# An antibody against an acidic surface of elongation factor 1-beta

A polar surface is hard to bind because water already satisfies it, and a binder must replace the hydrogen bonds it displaces. This site on elongation factor 1-beta, from the TACK group of archaea, posed that problem across a glutamate-rich helix and neighbouring strands and loops, with only scattered hydrophobic side chains.

Target sequence: MSKVAVLLRVLPDDAETKPEELYKKIAAALPEKYQVAQYQAEPIAFGLEALRMVILMPEETEGGTEELETIIQSVQGVSQVDVLNVTRFSG

Starting antibody Fv: VH: QVQLVQSGAEVKKPGASVKVSCKAFGYNFLYYKIHWVRQAPGQGLEWVGWIIPLLGVTRYAQKFQGRVTMTRDTSISTAYMELSRLRSDDTAVYYCARERKKKYGGLDSWGQGTMVTVSS VL: DIQMTQSPSSVSASVGDRVTIACQASQYIEPGLNWYQQRPGKAPQLLIYAADILESGVPSRFSGSGSGTDFTLTINSLQPEDFATYYCQQSFSNLLTFGGGTKLEIK

Antibody residues are marked HC (heavy chain) or LC (light chain), and unmarked residues belong to the target. Numbering runs sequentially along each chain. A script chose the mutations, applying each set to the best design so far, which also served as the comparison. All structures and rankings were computed predictions, untested by experiment.

## The helix and its neighbouring strands and loops

The first design combined HC Leu55 to Asn, HC Tyr104 to Pro and LC Ser93 to Arg, and it ranked higher than the start. In CDR-H2, the leucine had only grazed Ser74, whereas asparagine hydrogen-bonded to it, a sensible pairing of amide and hydroxyl. In CDR-L3, the long arginine lay against Asp13, which serine had hardly reached. The proline gave up CDR-H3 packing against Gln80, and LC Ser91 and LC Phe92 lost contacts too. All three mutations were carried forward, although none could be credited individually.

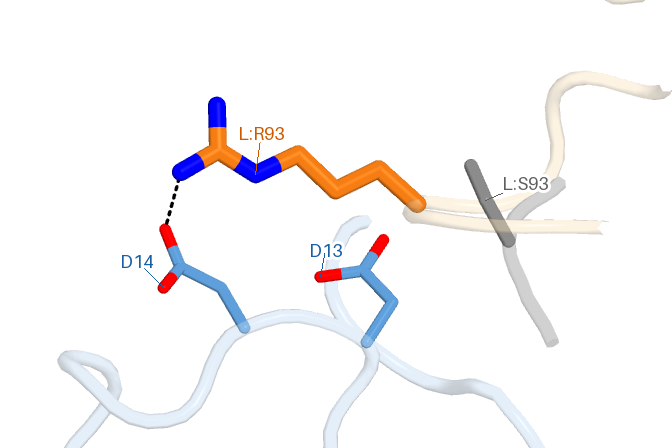
LC Ser93 to Arg near Asp13 and Asp14, with the old binder overlaid on the new pose, the old side chain gray, the new orange and target residues blue. Dashes in these pictures mark polar contacts in a single prediction; only those that persist from model to model count as bonds in the text.

HC Tyr31 to His, HC Leu54 to Ser and HC Lys103 to Gln together ranked far lower. The CDR-H1 tyrosine had covered Glu66, Glu67 and Thr70 on the helix, the leucine had rested against Thr70, and the lysine had formed a salt bridge with Asp82. The variant could not be placed reliably, so reduced coverage of the helix was only a possible explanation.

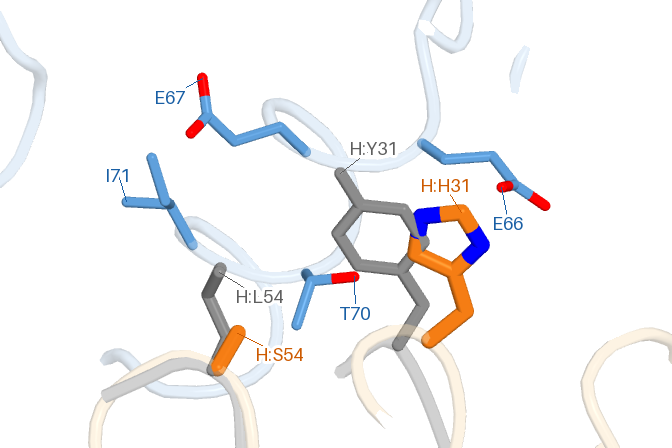
HC Tyr31 to His and HC Leu54 to Ser, overlaid on the earlier pose near Glu66, Glu67, Thr70 and Ile71.

A design with HC Tyr31 to Phe, HC Asn55 to Asp and LC Asn94 to Ser was predicted to bind much worse. These seemingly conservative changes removed a hydroxyl beside the glutamates, brought negative charge toward an acidic helix, and shortened a residue that had hydrogen-bonded to Asp13 and the Val78 backbone. Without a trustworthy model of the complex, their effects remained uncertain.

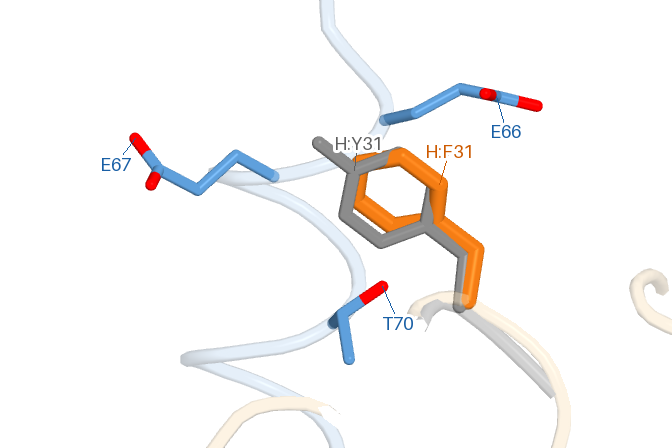
HC Tyr31 to Phe, superimposed on the earlier pose beside Glu66, Glu67 and Thr70.

Combining HC Tyr31 to Ser, HC Lys103 to Arg and LC Asn94 to Val gave a design that scored below the best design so far. Serine hydrogen-bonded to Glu66 and, through its backbone, Thr70, but the ring's broad packing was gone. Arginine found no lasting partner. Valine lay against Asp13 and Ser79 and made a backbone hydrogen bond to Asp13, but had no amide to bond with Val78. The gains apparently did not repay the losses.

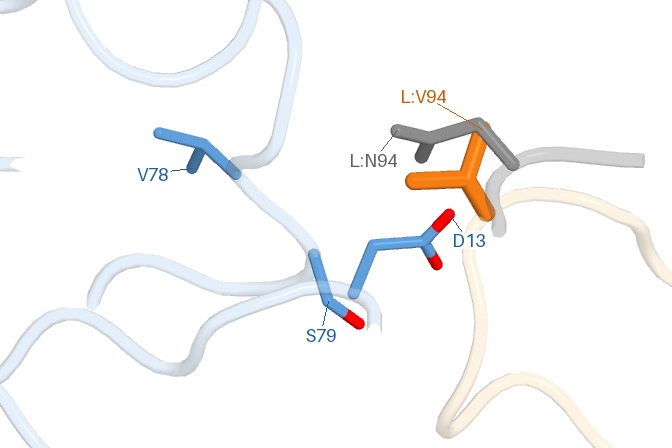
LC Asn94 to Val beside Asp13, Val78 and Ser79.

With HC Ile52 to Tyr, HC Lys103 to Asn and LC Arg93 to Asn, the next design ranked much lower. The isoleucine had fitted against Ser74, where a tyrosine might crowd the helix, and the other mutations removed positive charges near Asp82 and Asp13. No dependable binding arrangement emerged to test either idea.

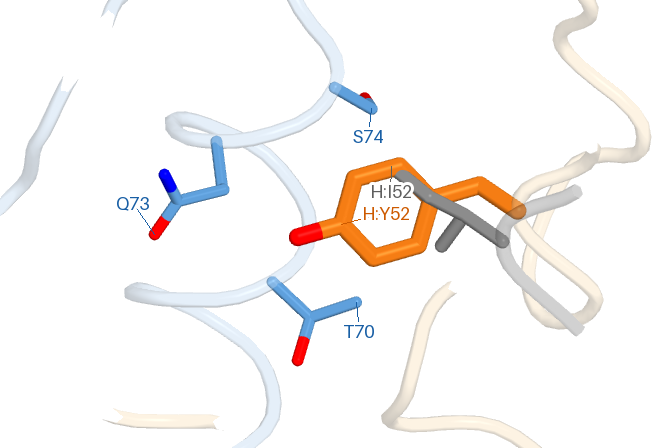
HC Ile52 to Tyr with Thr70, Gln73 and Ser74.

HC Tyr31 to Asn, HC Leu54 to Gln and LC Arg93 to Lys scored far below the best design so far. Lysine preserved the charge that had faced Asp13, but the ring and the leucine around Thr70 both became amides, which are costlier to remove from water. That may have mattered, though the new contacts could not be modelled with confidence.

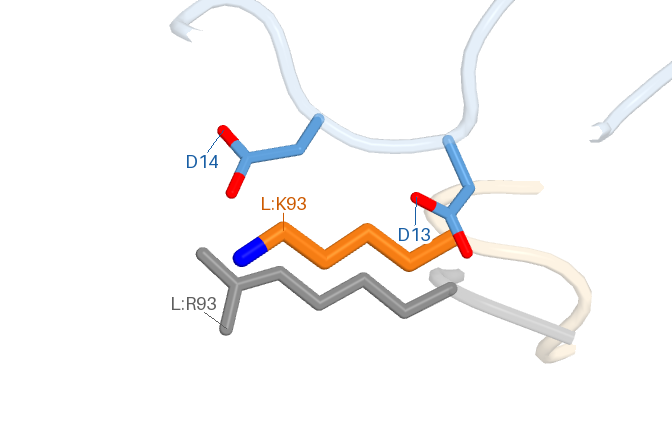
LC Arg93 to Lys near Asp13 and Asp14.

## CDR-L3 and the Asp13 loop

Changing LC Phe92 to Arg, LC Arg93 to Glu and LC Asn94 to Phe left the ranking about level. LC Arg92 reached the Pro12 backbone, Leu48 and Ser79, where the phenylalanine had lacked a steady contact. Meanwhile, LC Glu93 and LC Phe94 only skimmed Asp13, and the asparagine's hydrogen bonds disappeared. Gains and losses may have cancelled, and the mutations were not kept.

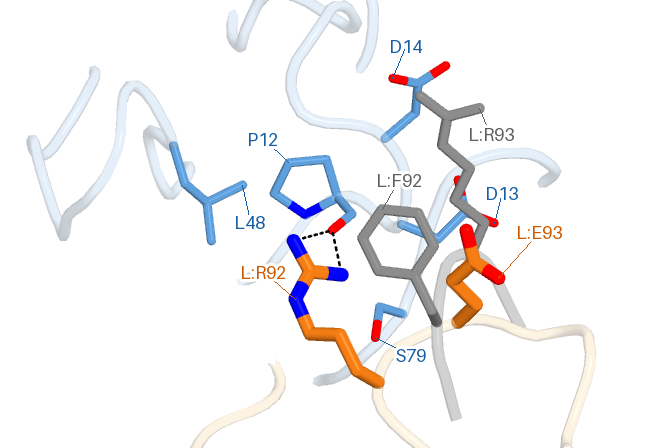
LC Phe92 to Arg and LC Arg93 to Glu near Pro12, Asp13, Leu48 and Ser79, with the old binder overlaid on the new pose.

## The heavy chain at Asp82 and along the helix

On its own, HC Lys103 to Arg was predicted to bind about equally well and was not retained. Lysine had touched Gln80 and paired with Asp82, but it also sat near the positive Arg9. Arginine held no steady contact, while HC Tyr31 gained a backbone hydrogen bond to Thr70. The salt bridge thus seemed dispensable, perhaps because nearby repulsion offset its value.

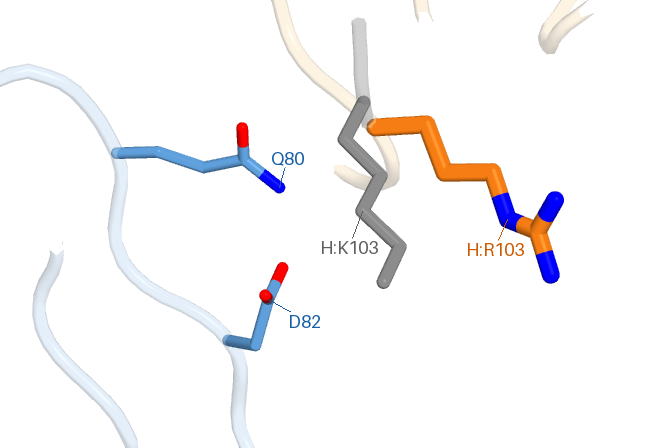
HC Lys103 to Arg beside Gln80 and Asp82.

HC Lys103 to Phe ranked lower. The ring lost the Asp82 pairing and merely brushed Gln80, although HC Pro104 now settled against that glutamine. Since arginine had surrendered the same salt bridge without penalty, the likelier problem was exchanging a well-solvated cation for a hydrophobic ring with little to bury itself against.

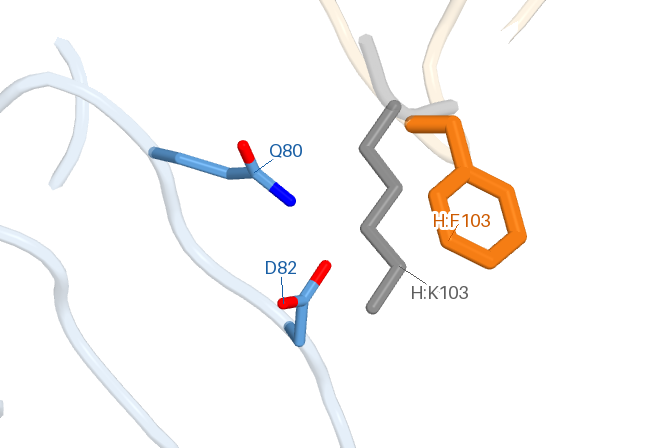
HC Lys103 to Phe beside Gln80 and Asp82.

The single mutation HC Tyr31 to Ser was predicted to bind far worse. Serine touched and hydrogen-bonded to Glu66 but lost the packing against Glu67 and Thr70, suggesting that the ring's breadth was worth more than a new hydrogen bond. The same mutation had cost less in the earlier combination, so its effect appeared to depend on its companions.

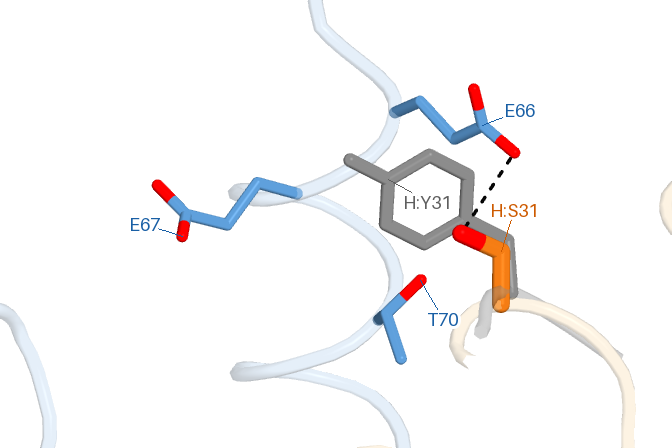
HC Tyr31 to Ser with Glu66, Glu67 and Thr70.

## The rim of the interface

A design carrying HC Lys103 to Arg, LC Ile29 to Val and LC Ile53 to Asn scored above the best design so far, and all three mutations were kept. Arginine only grazed Asp82, while HC Lys101 gained packing against Glu69. The light-chain positions, in CDR-L1 and CDR-L2 respectively, had no stable target contact before or after. Because the arginine alone had been neutral, they probably contributed indirectly, but the contacts did not show how.

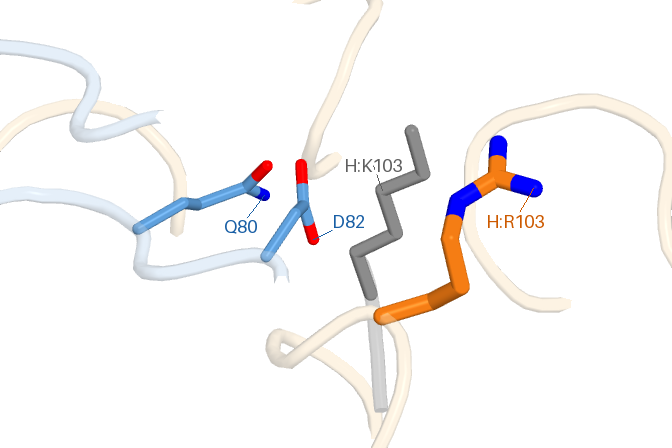
HC Lys103 to Arg with Gln80 and Asp82.

HC Arg59 to Lys lowered the ranking. This CDR-H2 arginine had paired with Asp13 in the starting antibody but now only brushed Gln76, and lysine made no lasting contact. LC Asn94 also lost a hydrogen bond to Asp13. With charge unchanged, arginine's longer reach or guanidinium group may have helped organize that neighbouring contact.

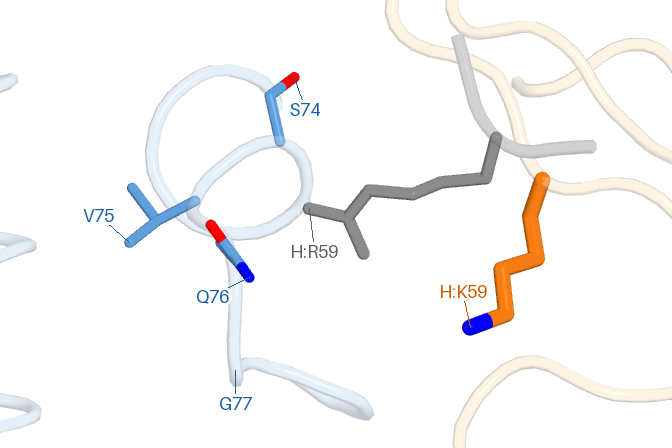
HC Arg59 to Lys near Ser74, Val75, Gln76 and Gly77.

## Around Leu11 and Gln80

Together, HC Ile52 to Ser, HC Pro104 to Gln and LC Phe92 to Trp ranked far lower. By this stage LC Phe92 lay against Leu11 and Leu48 with a backbone hydrogen bond to Ser79, and tryptophan preserved those interactions. Serine, however, lost the isoleucine's packing against Ser74, and glutamine lost the proline's packing and backbone hydrogen bond with Gln80. LC Asn94 also dropped a bond to Asp13. These losses seemed likelier causes than the larger ring, though none was isolated.

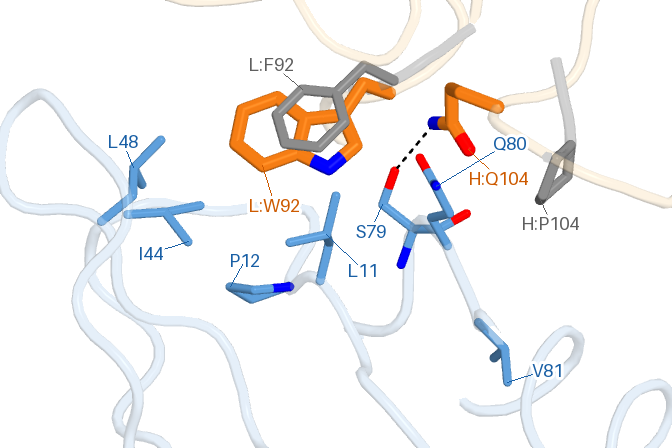
LC Phe92 to Trp and HC Pro104 to Gln near Leu11, Leu48, Ser79 and Gln80.

LC Pro31 to Lys was predicted to bind better and was carried forward. The CDR-L1 proline had touched Leu11 and made a backbone hydrogen bond to Gln80, whereas lysine had no steady partner. The gains came elsewhere: LC Glu30 formed a salt bridge with Arg9, HC Tyr32 hydrogen-bonded to Glu66, and HC Lys101 packed against Glu66. Proline restricts backbone geometry, so replacing it may have let the loop, and the antibody as a whole, settle differently.

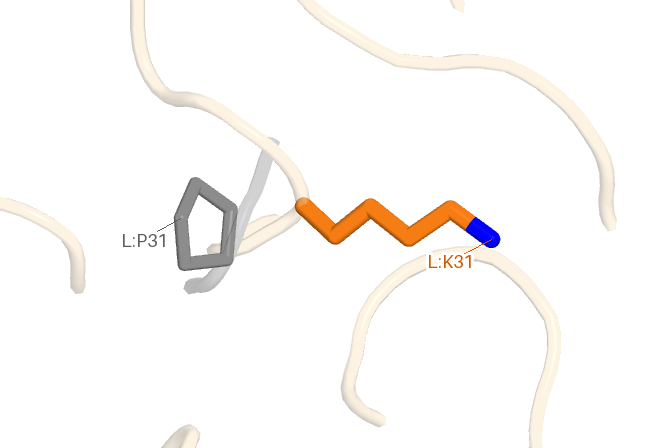
LC Pro31 to Lys, with the old binder overlaid on the new pose and no target residue close enough to draw.

## Charged partners and the Thr70 patch

The charge reversal LC Arg93 to Glu scored below the best design so far. Arginine had lain against Asp13 and hydrogen-bonded to the backbones of Pro12 and Asp13. Glutamate, whose side chain cannot donate those bonds and would probably be repelled by Asp13, only grazed Ser79. LC Asn94 lost its hold on Asp13 as well. The earlier neutral design containing this mutation had also introduced LC Arg92, which may have compensated.

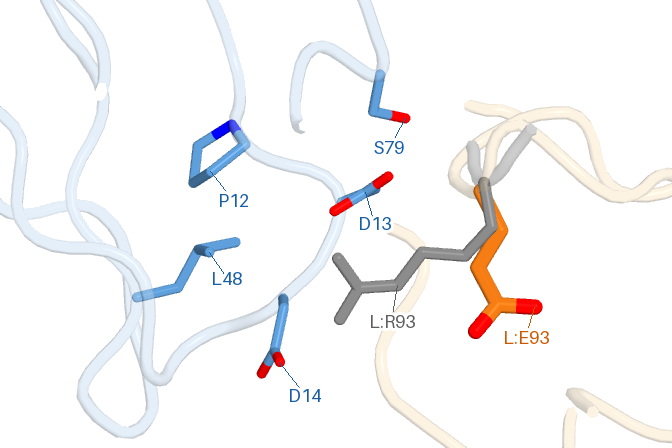
LC Arg93 to Glu with Pro12, Asp13, Asp14, Leu48 and Ser79.

Predicted binding was much worse with HC Leu54 to Asn, HC Arg59 to Tyr and HC Arg103 to His. Of the replaced residues, only the leucine had a steady contact, with Thr70. Losing it was a plausible cause, but so was removing positive charge opposite an acidic target, and the modelled complex was too uncertain to distinguish them.

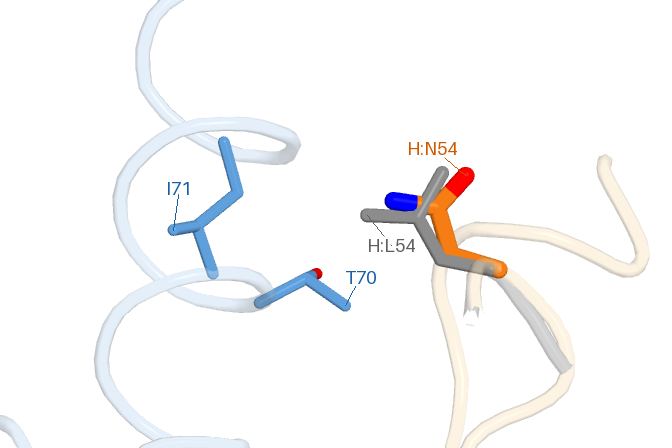
HC Leu54 to Asn, overlaid on the earlier pose beside Thr70 and Ile71.

LC Glu30 to Arg ranked lower. The salt bridge with Arg9 disappeared, and the new arginine, now carrying the same charge as that former partner, only skimmed Leu11 and Gln80. HC Tyr31, HC Tyr32 and HC Lys101 also lost some contact with the helix, suggesting that the charge pair had helped position the whole antibody.

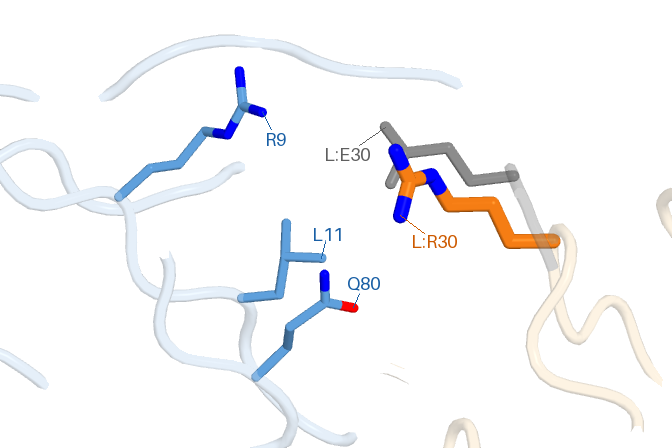
LC Glu30 to Arg near Arg9, Leu11 and Gln80.

## The whole interface

The best design overall was the one that added LC Pro31 to Lys. It also carried HC Leu55 to Asn, HC Lys103 to Arg, HC Tyr104 to Pro, LC Ile29 to Val, LC Ile53 to Asn and LC Ser93 to Arg. It ranked far above the start, with a confidently predicted interface.

Final sequence: VH: QVQLVQSGAEVKKPGASVKVSCKAFGYNFLYYKIHWVRQAPGQGLEWVGWIIPLNGVTRYAQKFQGRVTMTRDTSISTAYMELSRLRSDDTAVYYCARERKKRPGGLDSWGQGTMVTVSS VL: DIQMTQSPSSVSASVGDRVTIACQASQYVEKGLNWYQQRPGKAPQLLIYAADNLESGVPSRFSGSGSGTDFTLTINSLQPEDFATYYCQQSFRNLLTFGGGTKLEIK

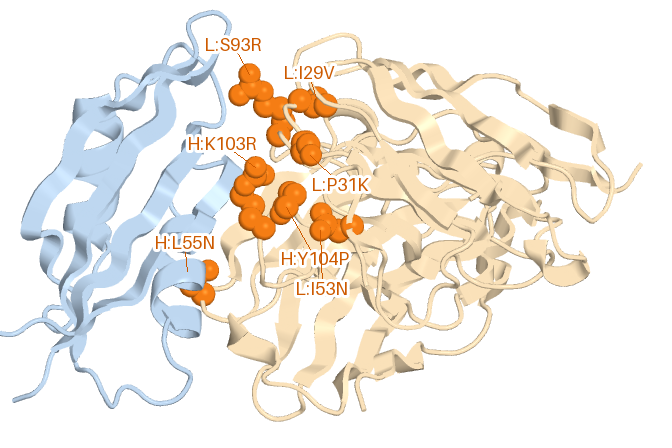
The final complex, with the target pale blue, the binder pale orange and side chains that differ from the start as orange spheres.

Along the helix, the predictions favored broad packing edged with hydrogen bonds. The clearest case was the aromatic HC Tyr31 across Glu66, Glu67 and Thr70. Aliphatic HC Ile52 and HC Leu54 extended that cover, although they were changed only in combinations, while HC Tyr32, HC Asn55 and HC Lys101 supplied polar partners.

Across the strands and loops, the predictions favored locally matched charges: acidic LC Glu30 opposite Arg9, and basic LC Arg93 with the amide of LC Asn94 at Asp13. Aromatic LC Phe92 covered Leu11 and Leu48, and the unmutated LC Tyr28 covered Ala45 and Phe46. At the rim, arginine was preferred to lysine at HC position 59, lysine to proline at LC position 31, and either cation to phenylalanine at HC position 103. The changes to avoid, on this computed evidence, were trading helix packing for small polar side chains and reversing the charges that faced Arg9 and Asp13.